# Antibody swaps around a cupin glutamate

A glutamate in a loop near the N-terminus marked the site on this target, a cupin type-2 domain-containing protein from Bradyrhizobium. The binder was an antibody Fv, numbered sequentially along each chain.

Target: MNQPQPVKDASPLYEVERRAEHATRPGFRIVELQLSATQKVPWHTHSNISDTFYVLEGQMRLFLQDPKEEVNLRPGEVYAVRPTRPHLVTNAGTTSLTFLVLQGVGEYDFVPLLKS

Starting design: VH: QVQLQQSGAELSKPGASVKMSCKASGYTTTYYAFHWIKQRPGQGLEWIGYINLDDGKAEYNQNFKDKATLTADKSSSTAYMELSSLTSEDSAVYYCARHSEGKFYWGQGTTLTVSS VL: DIQLTQSPSSLAVSAGDNVTMSCKSSQSLILKVHGTNNLAWYQQKPGQSPKLLIYWASTRDSGVPDRFTGSGSGTDFTLTISRVQVEDLAIYYCHQSYHGFTFGGGTKLEIK

Folding the sequences together gives this model.
């Protein structure tokens, strides 16, 4: 079976309309993403950090496993994903989705999930 | 560099269907969308729709829902557009493109001529 | 859906002139929290694919001469070309990516 390989830089793995890093420190970072209706952050996990999502504008639909869950977030709503929990971030609306991802505390990686 | 290579020019008769292709190279992932844009001779650009390569999901401009059908082949990184019930109004250059970082990146275009 | 209206539809000027063209959107293209405008300008020369000039309303793409300037916000946007050159003969399109993807009807620039 193919095992996903962690990467330290996920930016080449999917397309976004805009990316901004608002803060980066050892063990923590704040990233902002803008997704068009066509874009997503693909299925992945993080080995050591939580992803905390905070929606700024638009509508997010978050798909998770372990356990299976579907979460819809509107502007101002927040959801935290624990380390190792698989998740997929999608734009549920027809306009741009803009959100913060607060990532920490711990060493960052991005583990894509390969389906074979 | 990501590059989009479109299929060659097409000559068709009214009432027929035509299928054209767009092959992407230089991507390291399948998490992107192909957009299609129509341009009639001497006229403006019209967005037709998009298709995501990874899951085959397509969305259409309302004006093209009964004209265009988008499909994709993940293994060859190729998107297809089929135009049905051709008329002289379908004579145009058709571009495929990707949209990232607020901008389109265009293929070279495929010219369709519909004549009796 | 968002409609973009460009004006004028065409204009003819002499080399060295300054040119201004307009793009008006039926809905605001601004991301309210960040102030980012989801509007781009493209140049299309005869027989060629469109070439990006400006994105996010005012950011010049790499390699685009500084005589091309994008301005405006919300619903009203402007492309200005200073000291127009013969090679600027083209049709100019605005494009929005906030809600779907739509193009303006174009402004044709001719050089006398």
């Amino acid at each position: 079976m193919n095992q996903p390989q962690p990467v330290k830089d996920a930016s080449p793995l999917y397309e976004v309309e805009r990316r901004a890093e608002h803060a980066t420190r050892p063990g923590f970072r704040i990233v902002e993403l803008q997704l068009s209706a066509t874009q997503k952050v693909p299925w992945h996990t993080h080995s050591n950090i939580s992803d905390t999502f905070y929606v700024l504008e638009g509508q997010m639909r978050l798909f998770l496993q372990d356990p299976k869950e579907e979460v819809n977030l509107r502007p101002g709503e927040v959801y935290a994903v624990r380390p190792t929990r698989p998740h997929l971030v999608t734009n549920a609306g027809t306009t741009s989705l803009t959100f913060l991802v607060l990532q920490g505390v711990g060493e960052y990686d991005f583990v894509p999930l390969l389906k074979s | 560099q990501v590059q989009l290579q479109q299929s060659g020019a097409e000559l068709s008769k009214p009432g027929a269907s035509v299928k054209m292709s767009c092959k992407a190279s230089g991507y390291t992932t399948t998490y992107y969308a192909f957009h299609w844009i129509k341009q009639r001779p001497g006229q403006g650009l019209e967005w037709i729709g998009y298709i995501n390569l990874d899951d085959g999901k397509a969305e259409y401009n309302q004006n093209f829902k009964d004209k265009a059908t988008l499909t994709a082949d993940k293994s060859s990184s190729t998107a297809y557009m089929e135009l049905s019930s051709l008329t002289s109004e379908d004579s145009a250059v058709y571009y495929c493109a990707r949209h990232s970082e607020g901008k389109f990146y265009w293929g070279q275009g495929t010219t369709l001529t519909v004549s009796s | 859906d968002i409609q973009l209206t460009q004006s004028p539809s065409s204009l003819a000027v002499s080399a060295g002139d300054n040119v201004t063209m307009s793009c008006k959107s039926s809905q605001s293209l601004i991301l309210k929290v960040h102030g980012t405008n989801n509007l781009a300008w493209y140049q299309q020369k005869p027989g060629q694919s469109p070439k990006l000039l400006i994105y996010w309303a005012s950011t010049r793409d790499s390699g685009v001469p500084d005589r091309f300037t994008g301005s405006g916000s919300g619903t009203d946007f402007t492309l200005t070309i200073s000291r127009v050159q013969v090679e600027d003969l083209a049709i100019y399109y605005c494009h929005q990516s906030y809600h779907g993807f739509t193009f303006g009807g174009g402004t044709k620039l001719e050089i006398k």

Every structure and effect on binding was computed, not measured. Each variant was built on and compared with the best so far, called the working design. Binder residues are labelled heavy or light, and all others are the target's.

## Heavy Tyr31 to Asp, heavy Asp55 to Gly

With these swaps, the binder was predicted to fall far short of the working design. Heavy Tyr31 in CDR-H1 had rested against Pro42, and heavy Asp55 in CDR-H2 had paired with Lys40. No reliable pose emerged, so neither loss could be singled out.

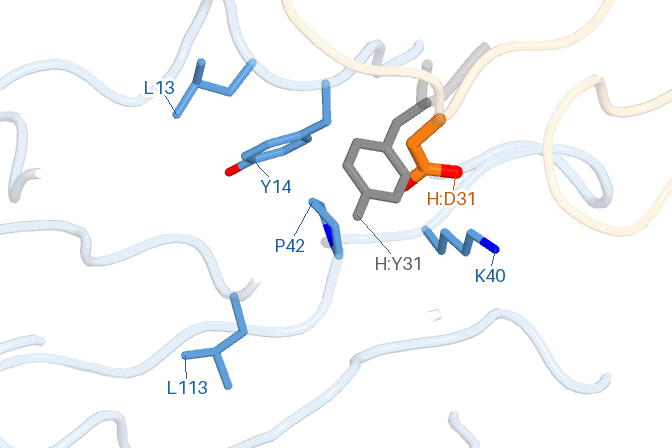
Heavy Tyr31 to Asp near Leu13, Tyr14 and Pro42, with the old side chain gray, the new orange and the target blue. The close-ups each come from a single predicted structure, whose polar contacts are dashed; the text follows the consensus of the predictions, so the two can differ.

## Heavy Tyr31 to Leu, heavy Asp54 to Leu, light Ile30 to Thr

The computed verdict was strongly detrimental. The swaps removed the ring beside Pro42 and heavy Asp54's salt bridge to Lys40, while light Ile30 had only grazed Glu57. Again, the pose was too uncertain to read.

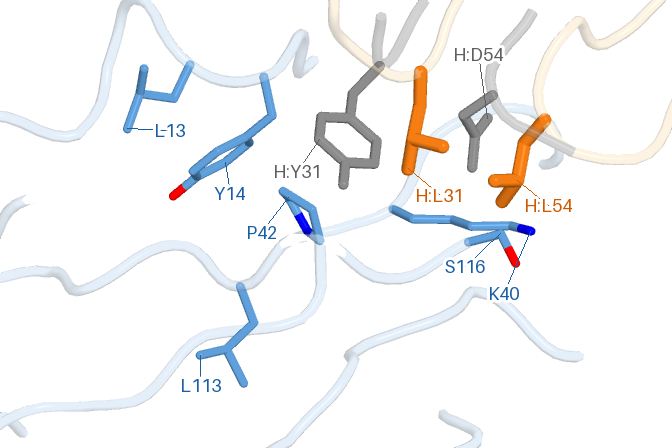
Heavy Tyr31 to Leu and heavy Asp54 to Leu near Lys40 and Pro42.

## Heavy Tyr32 to Phe, heavy Asn52 to Ser, light Ser97 to His

These swaps left predicted binding about as it was. Heavy Phe32 still lay against Glu15. Heavy Ser52 lost asparagine's hydrogen bond to the Thr38 backbone, while light His97 gained one to Glu17, perhaps an even trade.

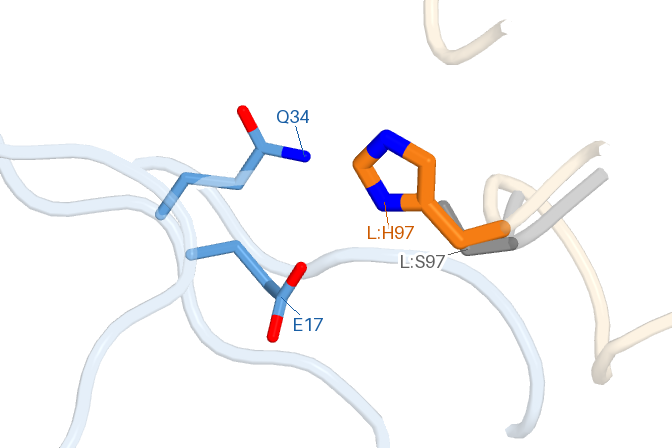
Light Ser97 to His near Glu17 and Gln34.

## Heavy Ser100 to Gln, light Phe101 to Tyr

Introducing this pair gave looser predicted binding. In CDR-H3, heavy Gln100 still touched Glu15 but lacked serine's hydrogen bond to the Val16 backbone. Light Tyr101 exchanged packing on Thr38 for a hydrogen bond to Ser36, apparently too little compensation.

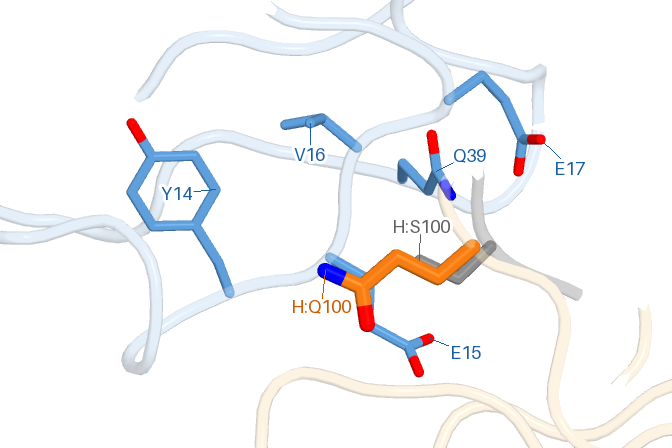
Heavy Ser100 to Gln near Glu15 and Val16.

## Heavy Thr30 to Ile, light Asn38 to Leu

The predicted outcome was a gain, and this variant became the working design. Heavy position 30 made no lasting contact either way. In CDR-L1, light Leu38 gave up asparagine's hydrogen bond to Gln34, but light Leu31 now packed against Glu57 and Ser96, and light Val33's backbone bonded to Glu57. This loop may have settled better, although light Tyr98 lost its hydrogen bonds.

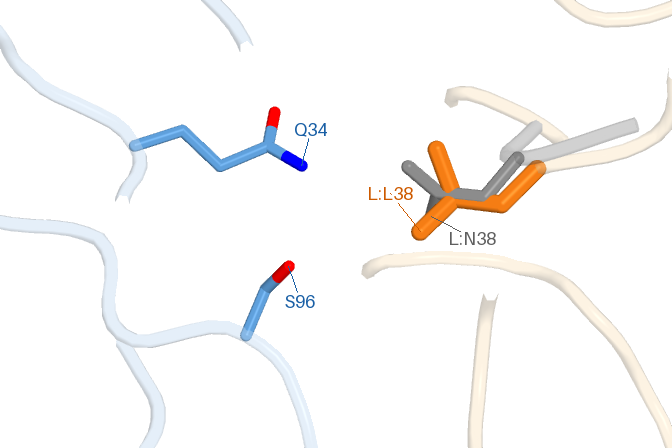
Light Asn38 to Leu near Gln34 and Ser96.

## Heavy Tyr50 to Asp, heavy Ser100 to Tyr, light Ile30 to Thr

This variant was expected to bind far less avidly. Heavy Asp50 added a hydrogen bond to Thr38, but heavy Tyr100 lost the one to Val16. Light Thr30 made no stable contact, and the newly gained CDR-L1 contacts disappeared. Both larger replacements for heavy Ser100 had now accompanied losses, suggesting that a small side chain suited this spot.

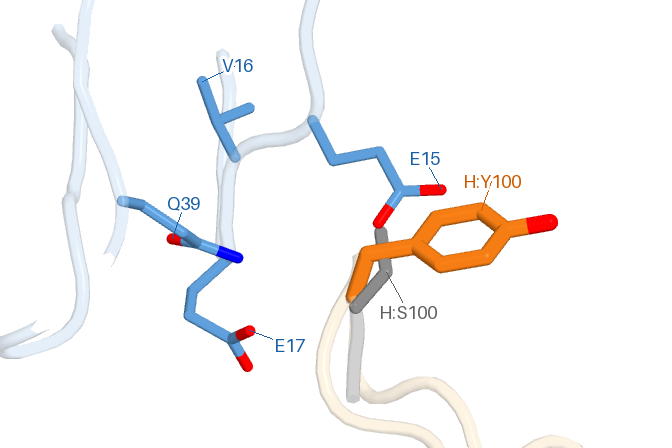
Heavy Ser100 to Tyr near Glu15, Val16 and Glu17.

## Heavy Tyr31 to Phe, heavy Arg98 to Lys

With these swaps, the modelled binder badly underperformed the working design. The pose shifted, and heavy Phe31 met Pro42, Leu113 and Leu114. Heavy Lys98 lay against Pro12, abandoning arginine's salt bridge to Glu15. Lysine retained the charge, so arginine's broad, multi-donor guanidinium group may have mattered.

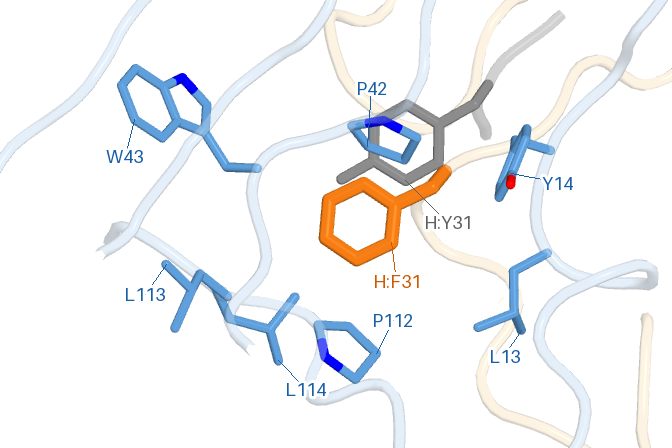
Heavy Tyr31 to Phe near Pro42, Leu113 and Leu114.

## Heavy Thr29 to Ser, light Leu31 to Thr

The computed verdict was detrimental. Heavy Ser29 preserved threonine's contacts with Leu13, but the shorter, more polar light Thr31 only brushed Glu57 and Ser96. That lost packing was a plausible cause, though CDR-H3 also shed hydrogen bonds to Val16 and Glu17.

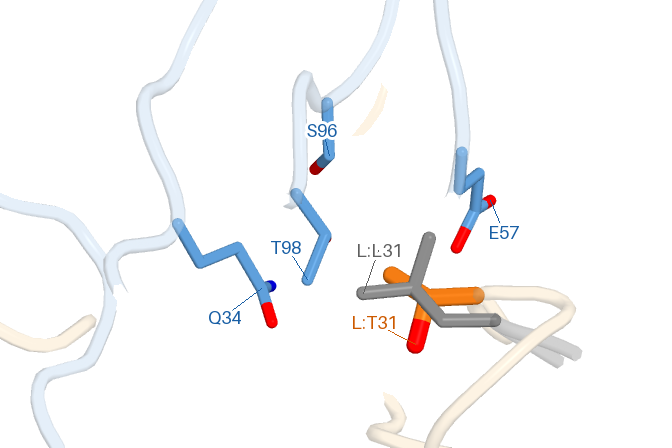
Light Leu31 to Thr near Gln34, Glu57 and Ser96.

## Heavy Thr29 to Lys, heavy Tyr31 to Glu, light Leu31 to Ile

These swaps sharply reduced predicted binding. Heavy Lys29 lost the hydrogen bond to Leu13's backbone, and light Ile31 moved from Glu57 and Ser96 to Gln34. Heavy Glu31 left Tyr14 and formed a salt bridge with Lys40, which evidently could not offset the losses, including CDR-H3's bonds to Glu17.

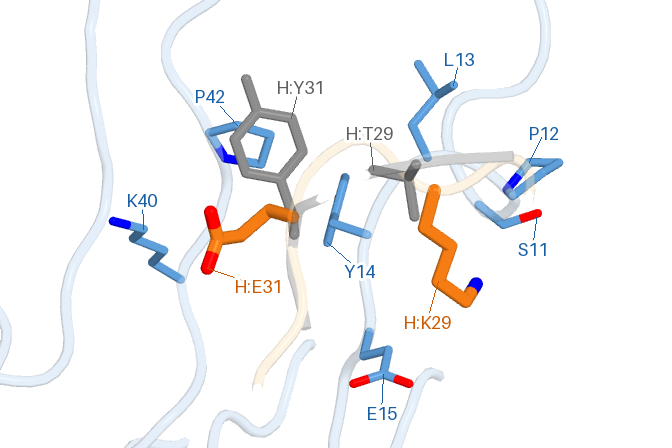
Heavy Tyr31 to Glu and heavy Thr29 to Lys near Leu13, Tyr14, Lys40 and Pro42.

## Heavy Tyr31 to Phe, heavy Ala33 to Asn, heavy His99 to Tyr

Introducing these three gave tighter predicted binding, and all were carried into the working design. Heavy Phe31 nestled among Leu13, Tyr14, Pro42, Pro112 and Leu114, a largely nonpolar patch suited to its ring. Where alanine had hardly made contact, heavy Asn33 bonded to the Thr38 backbone and, through its own backbone, to Glu15. Heavy Tyr99 kept histidine's bonds to Glu17 and Gln39 while adding packing against Glu17 and Ser36. No swap earned sole credit, and heavy Phe31 had also appeared in a losing variant.

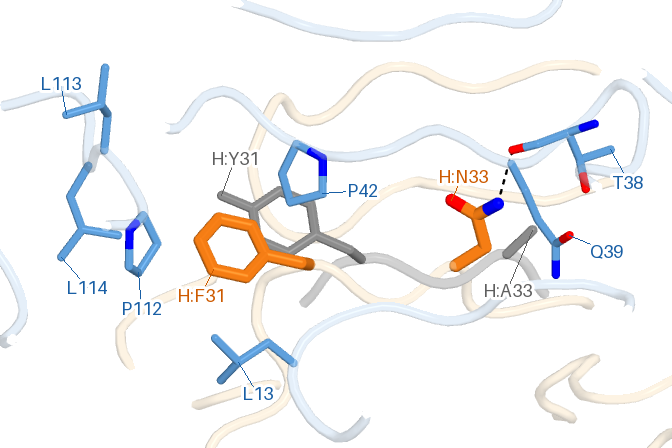
Heavy Tyr31 to Phe and heavy Ala33 to Asn near Leu13, Thr38, Pro42 and Leu114.

## Heavy Tyr99 to His, light His99 to Tyr

The predicted outcome was a large loss. Heavy Tyr99 had engaged Glu17, Ser36 and Gln39, and light His99 in CDR-L3 had rested on Thr94 and Thr95. Without a dependable pose, the cause stayed unclear.

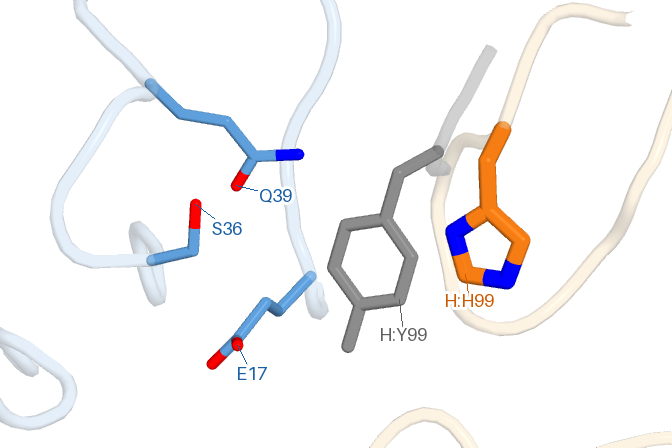
Heavy Tyr99 to His near Glu17, Ser36 and Gln39.

## Heavy Phe31 to Gly, light Tyr98 to Met

This variant was expected to bind much less avidly. Heavy Gly31 offered only a backbone hydrogen bond to Leu13, leaving the nonpolar patch without its ring. Light Met98 only skimmed Thr95, where tyrosine had packed. Losing either aromatic surface could have hurt.

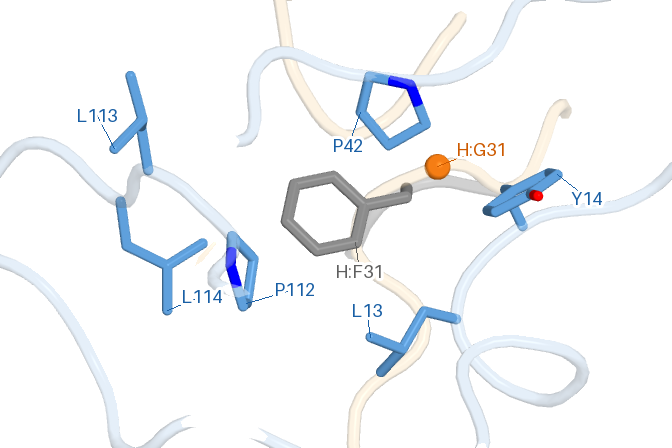
Heavy Phe31 to Gly near Leu13, Tyr14, Pro42 and Leu114.

## Heavy Thr29 to Val, heavy Asn52 to Asp, light Ile30 to Val

With these swaps, the modelled binder roughly matched the working design, which stayed unchanged. Neither valine held a target contact, nor had the residues they replaced. Heavy Asp52 gained a salt bridge to Lys40, perhaps redundant because heavy Asp55 already supplied one.

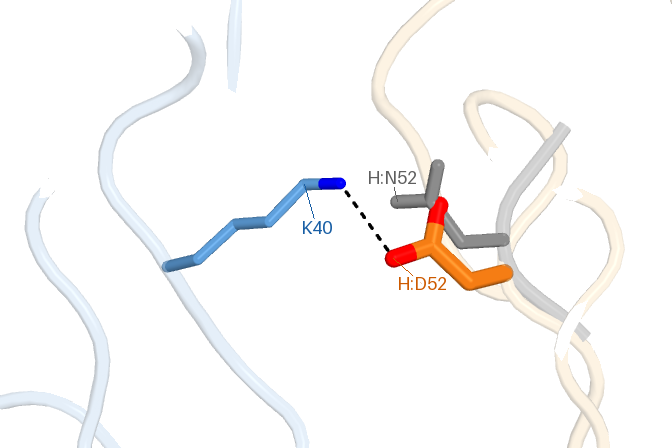
Heavy Asn52 to Asp near Lys40.

## Heavy Arg98 to His, heavy Tyr99 to His

The computed verdict was severely detrimental. Heavy His98, shorter than arginine and usually neutral, lost the salt bridge to Glu15. Heavy His99 lost tyrosine's contacts with Glu17, Ser36 and Gln39. Histidine had bonded to Glu17 from there in the starting design, so arginine's removal may have unseated the loop.

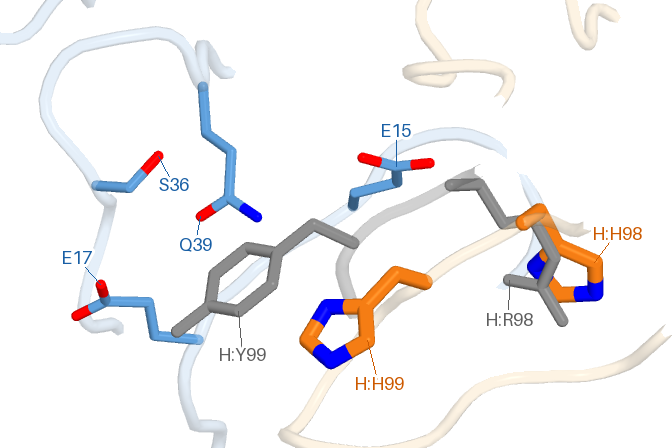
Heavy Tyr99 to His and heavy Arg98 to His near Glu15, Glu17, Ser36 and Gln39.

## What the target wanted

The best design had a confidently modelled interface and was predicted to outperform the start. It carried heavy Ile30, Phe31, Asn33 and Tyr99, plus light Leu38.

Final design: VH: QVQLQQSGAELSKPGASVKMSCKASGYTTIFYNFHWIKQRPGQGLEWIGYINLDDGKAEYNQNFKDKATLTADKSSSTAYMELSSLTSEDSAVYYCARYSEGKFYWGQGTTLTVSS VL: DIQLTQSPSSLAVSAGDNVTMSCKSSQSLILKVHGTNLLAWYQQKPGQSPKLLIYWASTRDSGVPDRFTGSGSGTDFTLTISRVQVEDLAIYYCHQSYHGFTFGGGTKLEIK

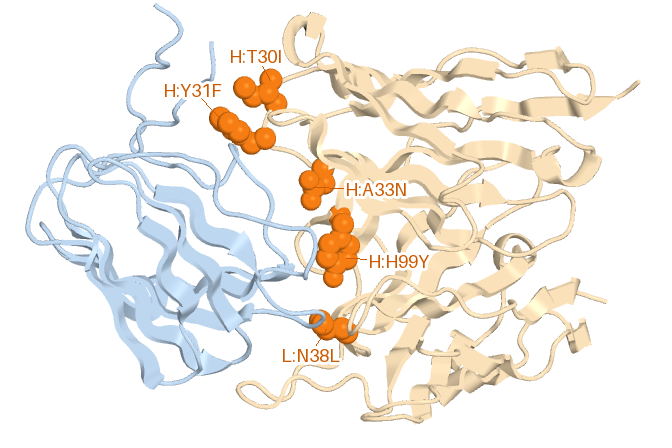
The final complex, with the target pale blue, the binder pale orange and the changed side chains as orange spheres.

The predictions favored arginine at heavy 98 for Glu15, tyrosine at heavy 99 for Glu17 and Ser36, and a small serine at heavy 100. They favored an aromatic ring at heavy 31 for the patch around Pro42, asparagine at heavy 33 for the Thr38 backbone, and an acidic CDR-H2 partner for Lys40. On the light chain, they favored leucines at 31 and 38, with Tyr98 and His99 against Thr95.

Since every swap came with others, these preferences remained inferences. The predictions argued against replacing heavy Arg98, removing the ring at heavy 31, enlarging heavy Ser100 or disturbing light Leu31. Extra salt bridges to Lys40 brought no net predicted gain.